Target, a bacterial nitroreductase: MLDSPAVARPFPRLALRALSGLHIALYRLTRGRLGKRLARHDMLLLTTTGRHSGRPHTVPLLYLRVKGELAVIASYGGHPTHPDWYRNLLAEPHAEVQADGKSFPVIARTAEPAERPRLWALAVAEYPGYAGYQEKTDRTIPVVLLRRV

Starting nanobody (VHH): QVQLVESGGGLVQAGGSLKVSCAASGRTEDILSMAWFRQAPGKEREFVSGINYEGGTNYADSVKGRFTISRDNTKNTVSLQMDSLKPEDTAVYYCAASDAVIIRSFRPEFFDYWGQGTQVTVSS

In silico complex, binder last:
Amino acid sequence: MLDSPAVARPFPRLALRALSGLHIALYRLTRGRLGKRLARHDMLLLTTTGRHSGRPHTVPLLYLRVKGELAVIASYGGHPTHPDWYRNLLAEPHAEVQADGKSFPVIARTAEPAERPRLWALAVAEYPGYAGYQEKTDRTIPVVLLRRV
Amino acid sequence: QVQLVESGGGLVQAGGSLKVSCAASGRTEDILSMAWFRQAPGKEREFVSGINYEGGTNYADSVKGRFTISRDNTKNTVSLQMDSLKPEDTAVYYCAASDAVIIRSFRPEFFDYWGQGTQVTVSS
Repeated sequence: MLDSPAVARPFPRLALRALSGLHIALYRLTRGRLGKRLARHDMLLLTTTGRHSGRPHTVPLLYLRVKGELAVIASYGGHPTHPDWYRNLLAEPHAEVQADGKSFPVIARTAEPAERPRLWALAVAEYPGYAGYQEKTDRTIPVVLLRRV
Repeated sequence: QVQLVESGGGLVQAGGSLKVSCAASGRTEDILSMAWFRQAPGKEREFVSGINYEGGTNYADSVKGRFTISRDNTKNTVSLQMDSLKPEDTAVYYCAASDAVIIRSFRPEFFDYWGQGTQVTVSS
């Protein structure tokens, strides 16, 4: 059972604000064995421009690599509304990705209806928790493609 | 378009070995995973072994320890070394390719390109 995307922790996140309950033991502040699992090779950091604030907002996301693009899922755990990062991309599709230690600009698009079923099936096959999220909401969970620019 | 051509099938006695190979041609830069599937008469096609272009490999439980998948980056060739063959390994072996990096779920529906297959027959 996948419950939520593993959180890749950027240290600046804070330092800590939320971290008083974060057990350093589980995340291992340094890159210990558990920290590497939570930061998995299949996660990226996406930085979008806040549609109301204009400020950068960074979130960790699981992704798939498909034919020169990166696919991320706007599941928000099955929440009935879209996550803020997706709404930000609708307003400003240019964003930045950090993956495998590299940072690069991307442009985002929502997968078209003809391509979405295959991408969704692949996402569920690789990360089975997504299947349950779609059942929790009436919105069609978007699949977002990020193309390096 | 991508074309896949298998080779190396044949008849071998139980306990013997065979190596099957798959050569990819065409627009091979879009291939990010390759896999071997097999189909015996009257049975559904089943996964045998897969490799993605990040180096991850996977094997069906029935072949672990006996089969080894490898990839030659310079020739766009994937090979399956099959040792300690058993009669139940008799099947048509198909090479398949996908434009996605597949880590865990080597299912036929995620593979866009398929070879014609090569027959492997293991006699008692």

The site combines a strand and loop of the target (R65, V66, K67) with a helical face (R118, A121, L122, A125, E126). The nanobody's CDR3 spans both: D99 and V101 pair backbone to backbone with K67 and R65, while F110 rests on the helix.

Numbering is sequential along each chain, with no antibody scheme. Substituted residues belong to the nanobody and lie in CDR3 unless noted; the partners they touch belong to the target. All structures and effects on binding are computational predictions, with nothing measured.

Round 1 applies M34V+D112N to the starting design. M34, in CDR1, has no steady target contact, and D112 forms a salt bridge with R118. Predicted binding is improved, and both substitutions are kept. N112 hydrogen bonds to R118, so a neutral polar partner appears sufficient, though V34 could contribute indirectly.

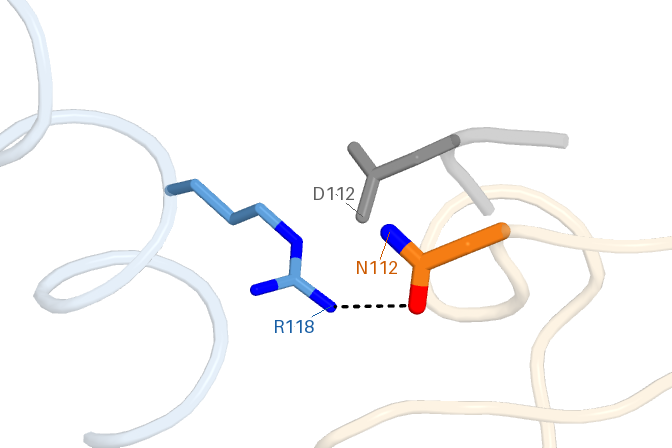
D112N beside target R118, with the old side chain gray, the new one orange and target residues blue. Throughout, dashed lines are the polar contacts of just the one model drawn; a bond that most other predictions lack is treated as absent in the text.

Round 2 tries S98N+I102V, where S98 grazes R118 and I102 grazes E126. Predicted affinity decreases, and the pair is dropped. V102 packs against E126, but the nanobody's L32 loses V66 and K67, which may outweigh that gain.

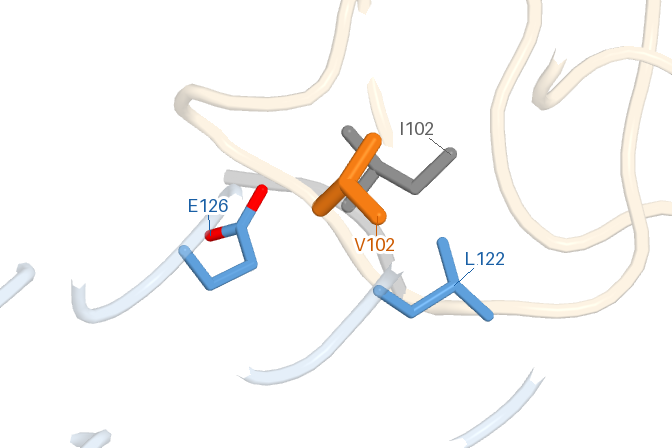
I102V with target L122 and E126.

Round 3 is E54D+V101Y+S105A. E54, in CDR2, forms a salt bridge with R65 but lies near the target's like-charged D100. V101 packs on R65, and S105 hydrogen bonds to A125 and E126. The variant is predicted to bind better and becomes the best design so far. Y101 keeps the backbone pairing and packing with R65, A105 packs on A125 and E126, and D54 only brushes R65. Less repulsion and a broader side chain against the arginine are both plausible reasons.

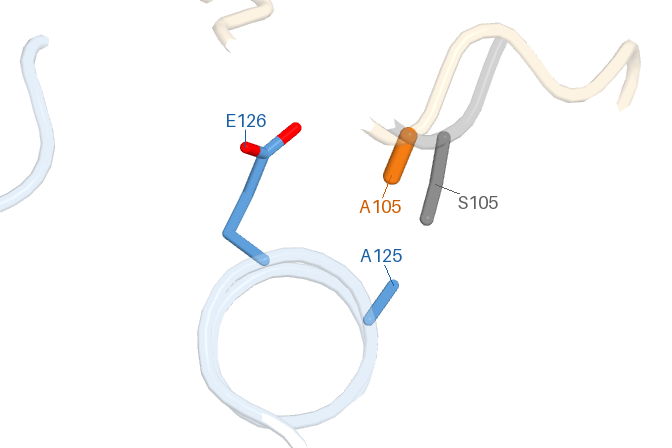
S105A with target A125 and E126.

Round 4 tests F106W+E109I+F110L. Only F110 has steady contacts, covering A121, L122 and A125. Predicted binding is sharply reduced, so none is kept. I109 reaches A121, and L110 holds A121 and L122 while gaining a backbone hydrogen bond to R118. The likely cost lies elsewhere: R104 loses its salt bridge with E126, and N112 its bond to R118.

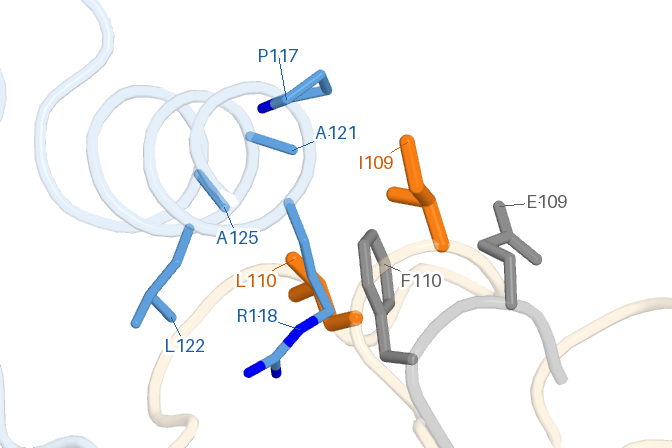
F110L and E109I against target R118, A121, L122 and A125.

Round 5 combines R107P+E109I+F110L, again replacing the contact-free E109 and the helix-bound F110, along with R107, which skims A125. Predicted affinity increases, and all three carry forward. P107 packs on A125, I109 on R118, and L110 on A121 and L122, while the nanobody's A100 gains V66 and L122. Proline may stiffen the loop and cover the A125 surface that leucine vacates, although this variant also differs from round 4 in retaining F106.

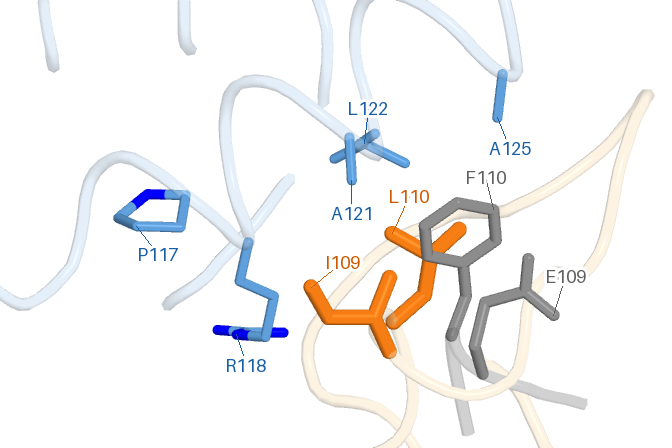
F110L and E109I beside the target helix from P117 to A125.

Round 6 introduces A100P+I102D+N112L. A100 packs on V66 and L122, I102 lightly touches L122 and E126, and N112 is at the edge of contact with R118. The variant is predicted to bind far worse and is set aside. It has no reliable placement on the target. Proline could distort the paired backbone, and aspartate could repel E126.

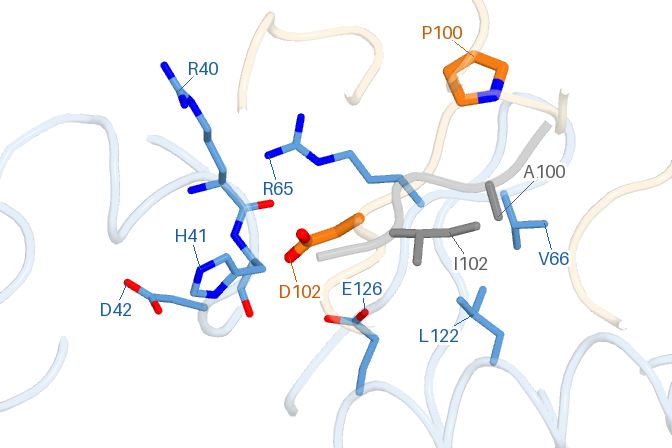
A100P and I102D laid onto the earlier design's pose, near target V66, L122 and E126.

Round 7 makes Y101E+I102Y+R104Y. Y101 lies against R65, I102 skims L122 and E126, and R104 packs on and hydrogen bonds to E126. Predicted affinity decreases steeply, leaving the best design so far in place. The pose is too uncertain to assign contacts, but losing both the ring at R65 and the positive charge near E126 may be responsible.

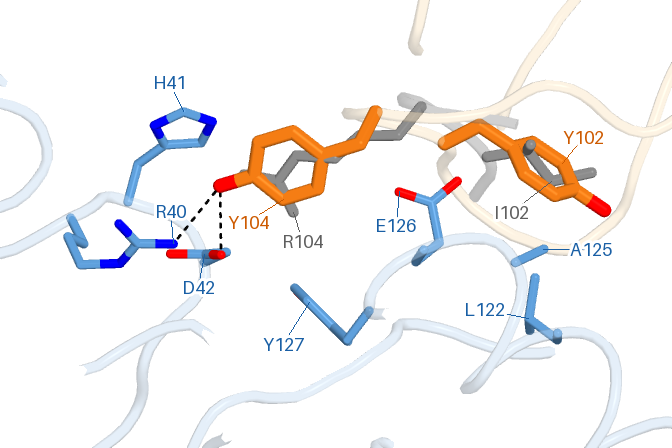
R104Y and I102Y near target D42, L122 and E126.

Round 8 brings Y53S+I103K+F106W. Y53, in CDR2, hydrogen bonds to R65, I103 binds E126 through its backbone, and F106 has no lasting contact. Predicted binding is improved, and this becomes the best design so far. K103 keeps the backbone bond and adds a salt bridge with D42, despite the nearby R37. S53 leaves R65, which now forms a salt bridge with D54. These charge pairs probably help. W106 stays off the target, and its presence here shows that it is tolerated in this loop.

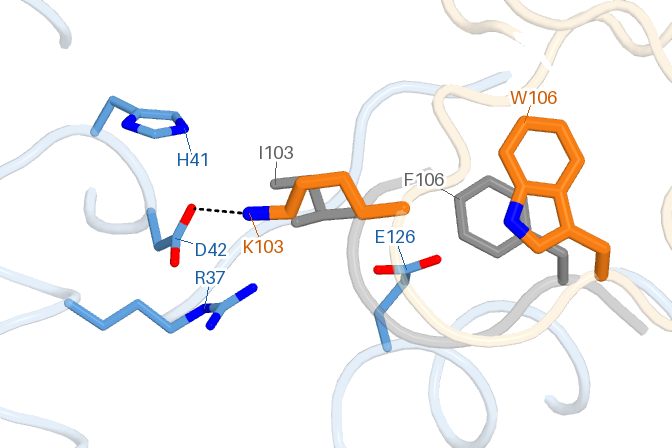
I103K and F106W with target R37, H41, D42 and E126.

Round 9 tries I102F+K103R+I109V. I102 grazes L122 and E126, K103 pairs with D42, and I109 packs on R118 and A121. Predicted binding is greatly reduced, and the set is discarded. F102 gains packing on L122, but R103 forms no salt bridge with D42 and approaches the like-charged R65, which D54 no longer pairs with. V109 loses the helix, suggesting that it is too short.

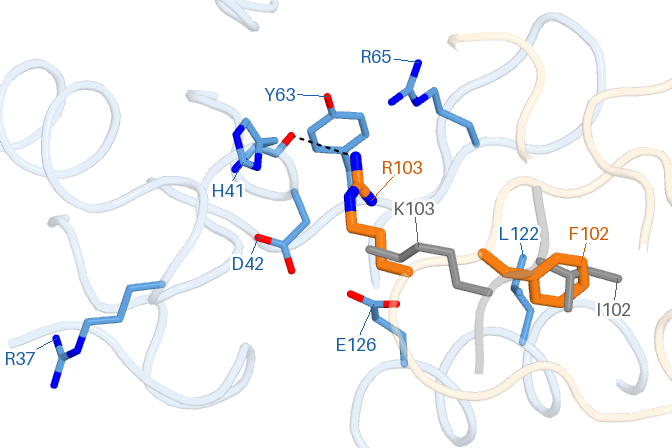
K103R and I102F among target D42, R65, L122 and E126.

Round 10 is P107G+L110V+N112G, replacing contacts with A125, with A121 and L122, and with R118, respectively. The variant is predicted to bind much worse and is not kept. No dependable pose emerges. The smaller side chains probably strip packing from the helix, while the glycines may loosen the loop.

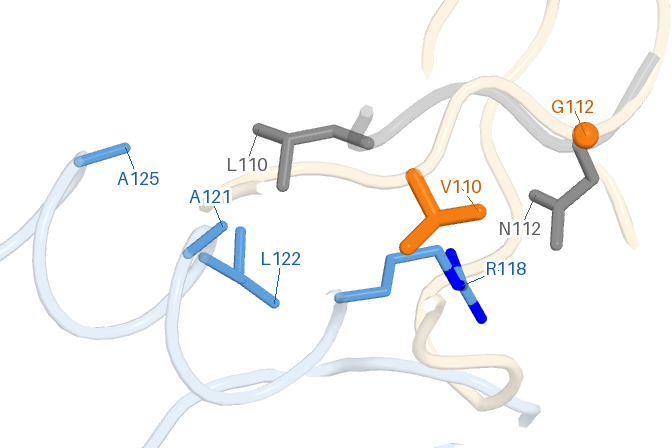
L110V and N112G superposed on the earlier design's pose, by target R118, A121, L122 and A125.

Round 11 tests A100W+R104W+L110H. A100 sits between V66 and L122, R104 lies against E126, and L110 covers A121 and L122. Predicted affinity decreases markedly, and the substitutions are dropped. The nanobody cannot be placed with confidence. Tryptophan may crowd the space at position 100, and polar histidine may suit the hydrophobic patch poorly.

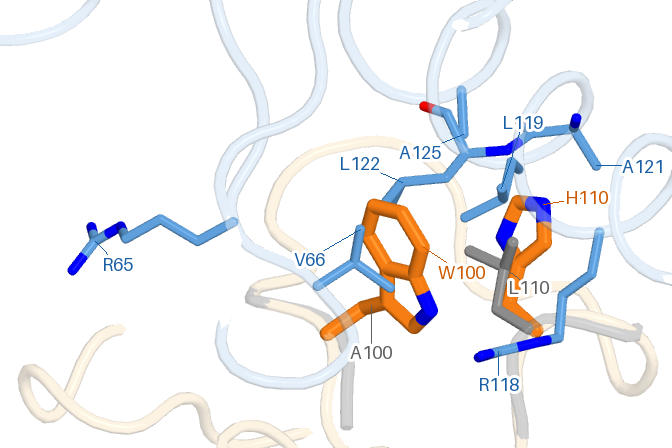
A100W and L110H overlaid on the earlier design's pose, near target V66, A121 and L122.

Round 12 applies D30T+A100V+Y101L. D30, in CDR1, now has no steady contact, A100 touches V66 and L122, and Y101 packs on R65. Predicted binding is strongly reduced, so the best design so far stands. V100 and L101 keep the same partners and T30 reaches K67, but L32 loses R65 and I109 loses R118. Extra bulk at 100 or the missing ring at 101 may disturb the fit.

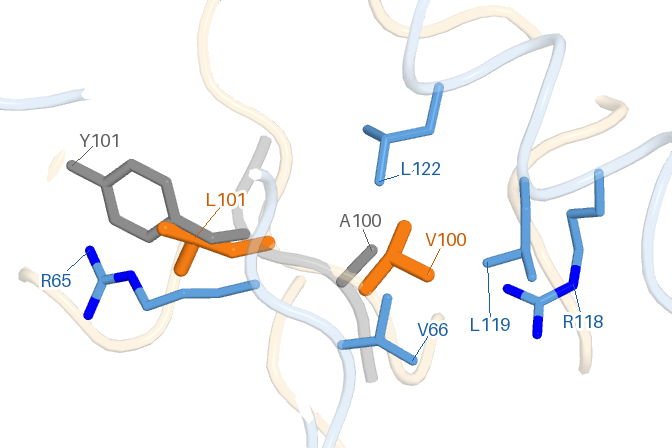
A100V and Y101L with target R65, V66 and L122.

Round 13 makes A100Y+K103Y+N112Y, at residues that pack on V66 and L122, pair with D42, and hydrogen bond to R118, respectively. The variant is predicted to bind far worse and is rejected. Y100 extends to R118 and L119, but Y103 gives up the D42 salt bridge and Y112 only packs on R118. D99 also loses its packing on K67. The added bulk apparently cannot replace these interactions.

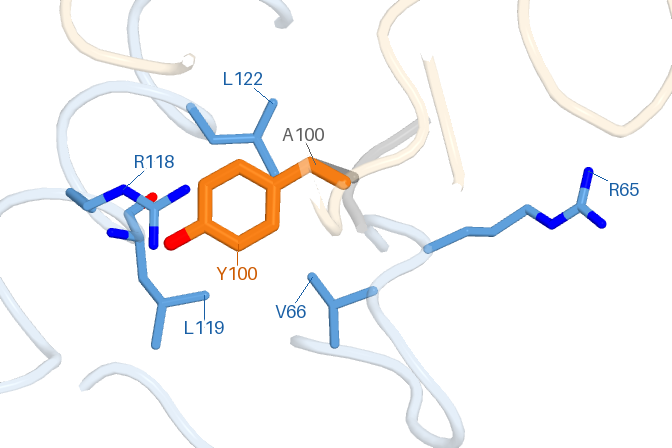
A100Y among target R65, V66, R118, L119 and L122.

Round 14 combines Y101L+K103L+L110F, whose old side chains meet R65, D42, and A121 and L122, respectively. Predicted affinity decreases sharply, and none is retained. L103 cannot form the salt bridge, and the pose shifts. F110 reaches A125 while A105 loses it and I109 loses R118, so the ring may displace its neighbors.

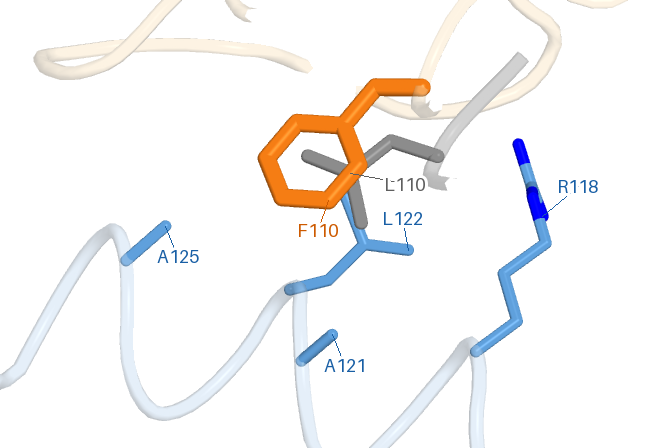
L110F against target R118, A121, L122 and A125.

Round 15 tries D54N+S98G+N112R. D54, in CDR2, forms a salt bridge with R65, S98 brushes R118, and N112 hydrogen bonds to it. Predicted binding is greatly reduced, and the variant is dropped. N54 and G98 lose contact, R112 puts a positive charge beside R118, and L110 loses its backbone bond there. Poorer charge matching at both arginines is the likely cause.

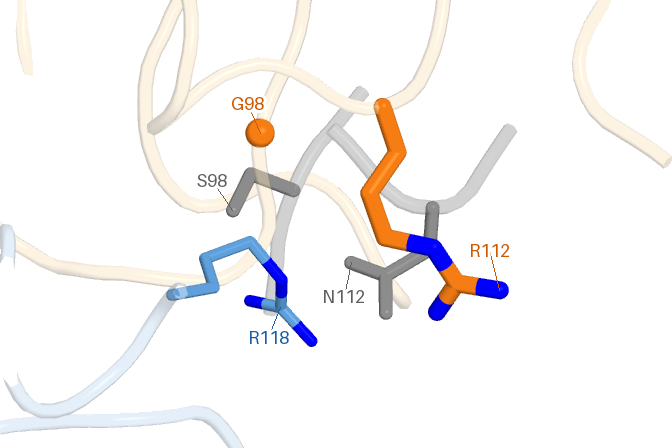
N112R and S98G near target R118.

Round 16 is I102L+I109K+L110F. I102 skims L122 and E126, I109 packs on R118 and A121, and L110 on A121 and L122. The variant is predicted to bind much worse and is not adopted. K109 leaves the helix, perhaps repelled by R118. F110 again reaches A125, but A100 loses V66, as in round 14, and K103 loses its backbone bond to E126.

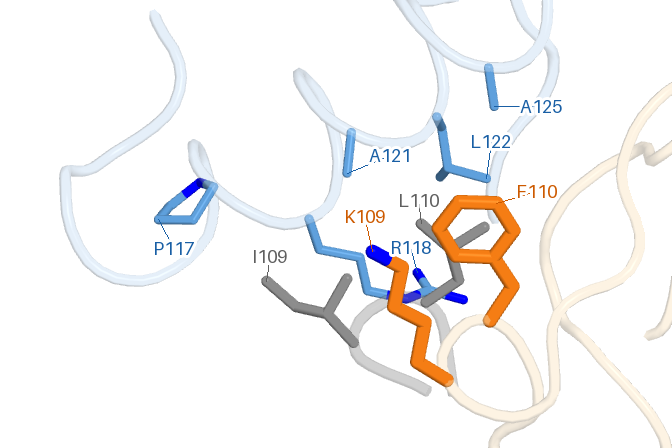
L110F and I109K beside target R118, A121, L122 and A125.

The best design overall comes from round 8 and carries M34V+Y53S+E54D+V101Y+I103K+S105A+F106W+R107P+E109I+F110L+D112N. It is predicted to bind far better than the start, with a confidently modelled interface.

Final nanobody: QVQLVESGGGLVQAGGSLKVSCAASGRTEDILSVAWFRQAPGKEREFVSGINSDGGTNYADSVKGRFTISRDNTKNTVSLQMDSLKPEDTAVYYCAASDAYIKRAWPPILFNYWGQGTQVTVSS

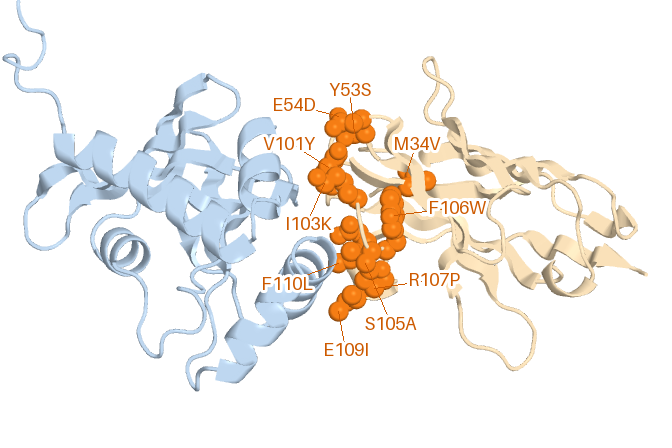
The final complex, with the target pale blue, the nanobody pale orange and side chains that differ from the start as orange spheres.

The predictions favor a CDR3 that pairs with the target's backbone through D99 and Y101, with a small A100 between V66 and L122. The helical face suits compact nonpolar side chains: A105 and P107 on A125, I109 on R118 and A121, and L110 on A121 and L122. Around this core, the favored partners are D54 for R65, D99 and neutral N112 for R118, K103 for D42, and R104 for E126.

Since substitutions were made in groups, the preference at any single position is an inference. On that basis, the predictions argue against enlarging position 100, losing the ring at 101, replacing lysine at 103, putting positive charge near R118, and trimming the side chains that cover the helix.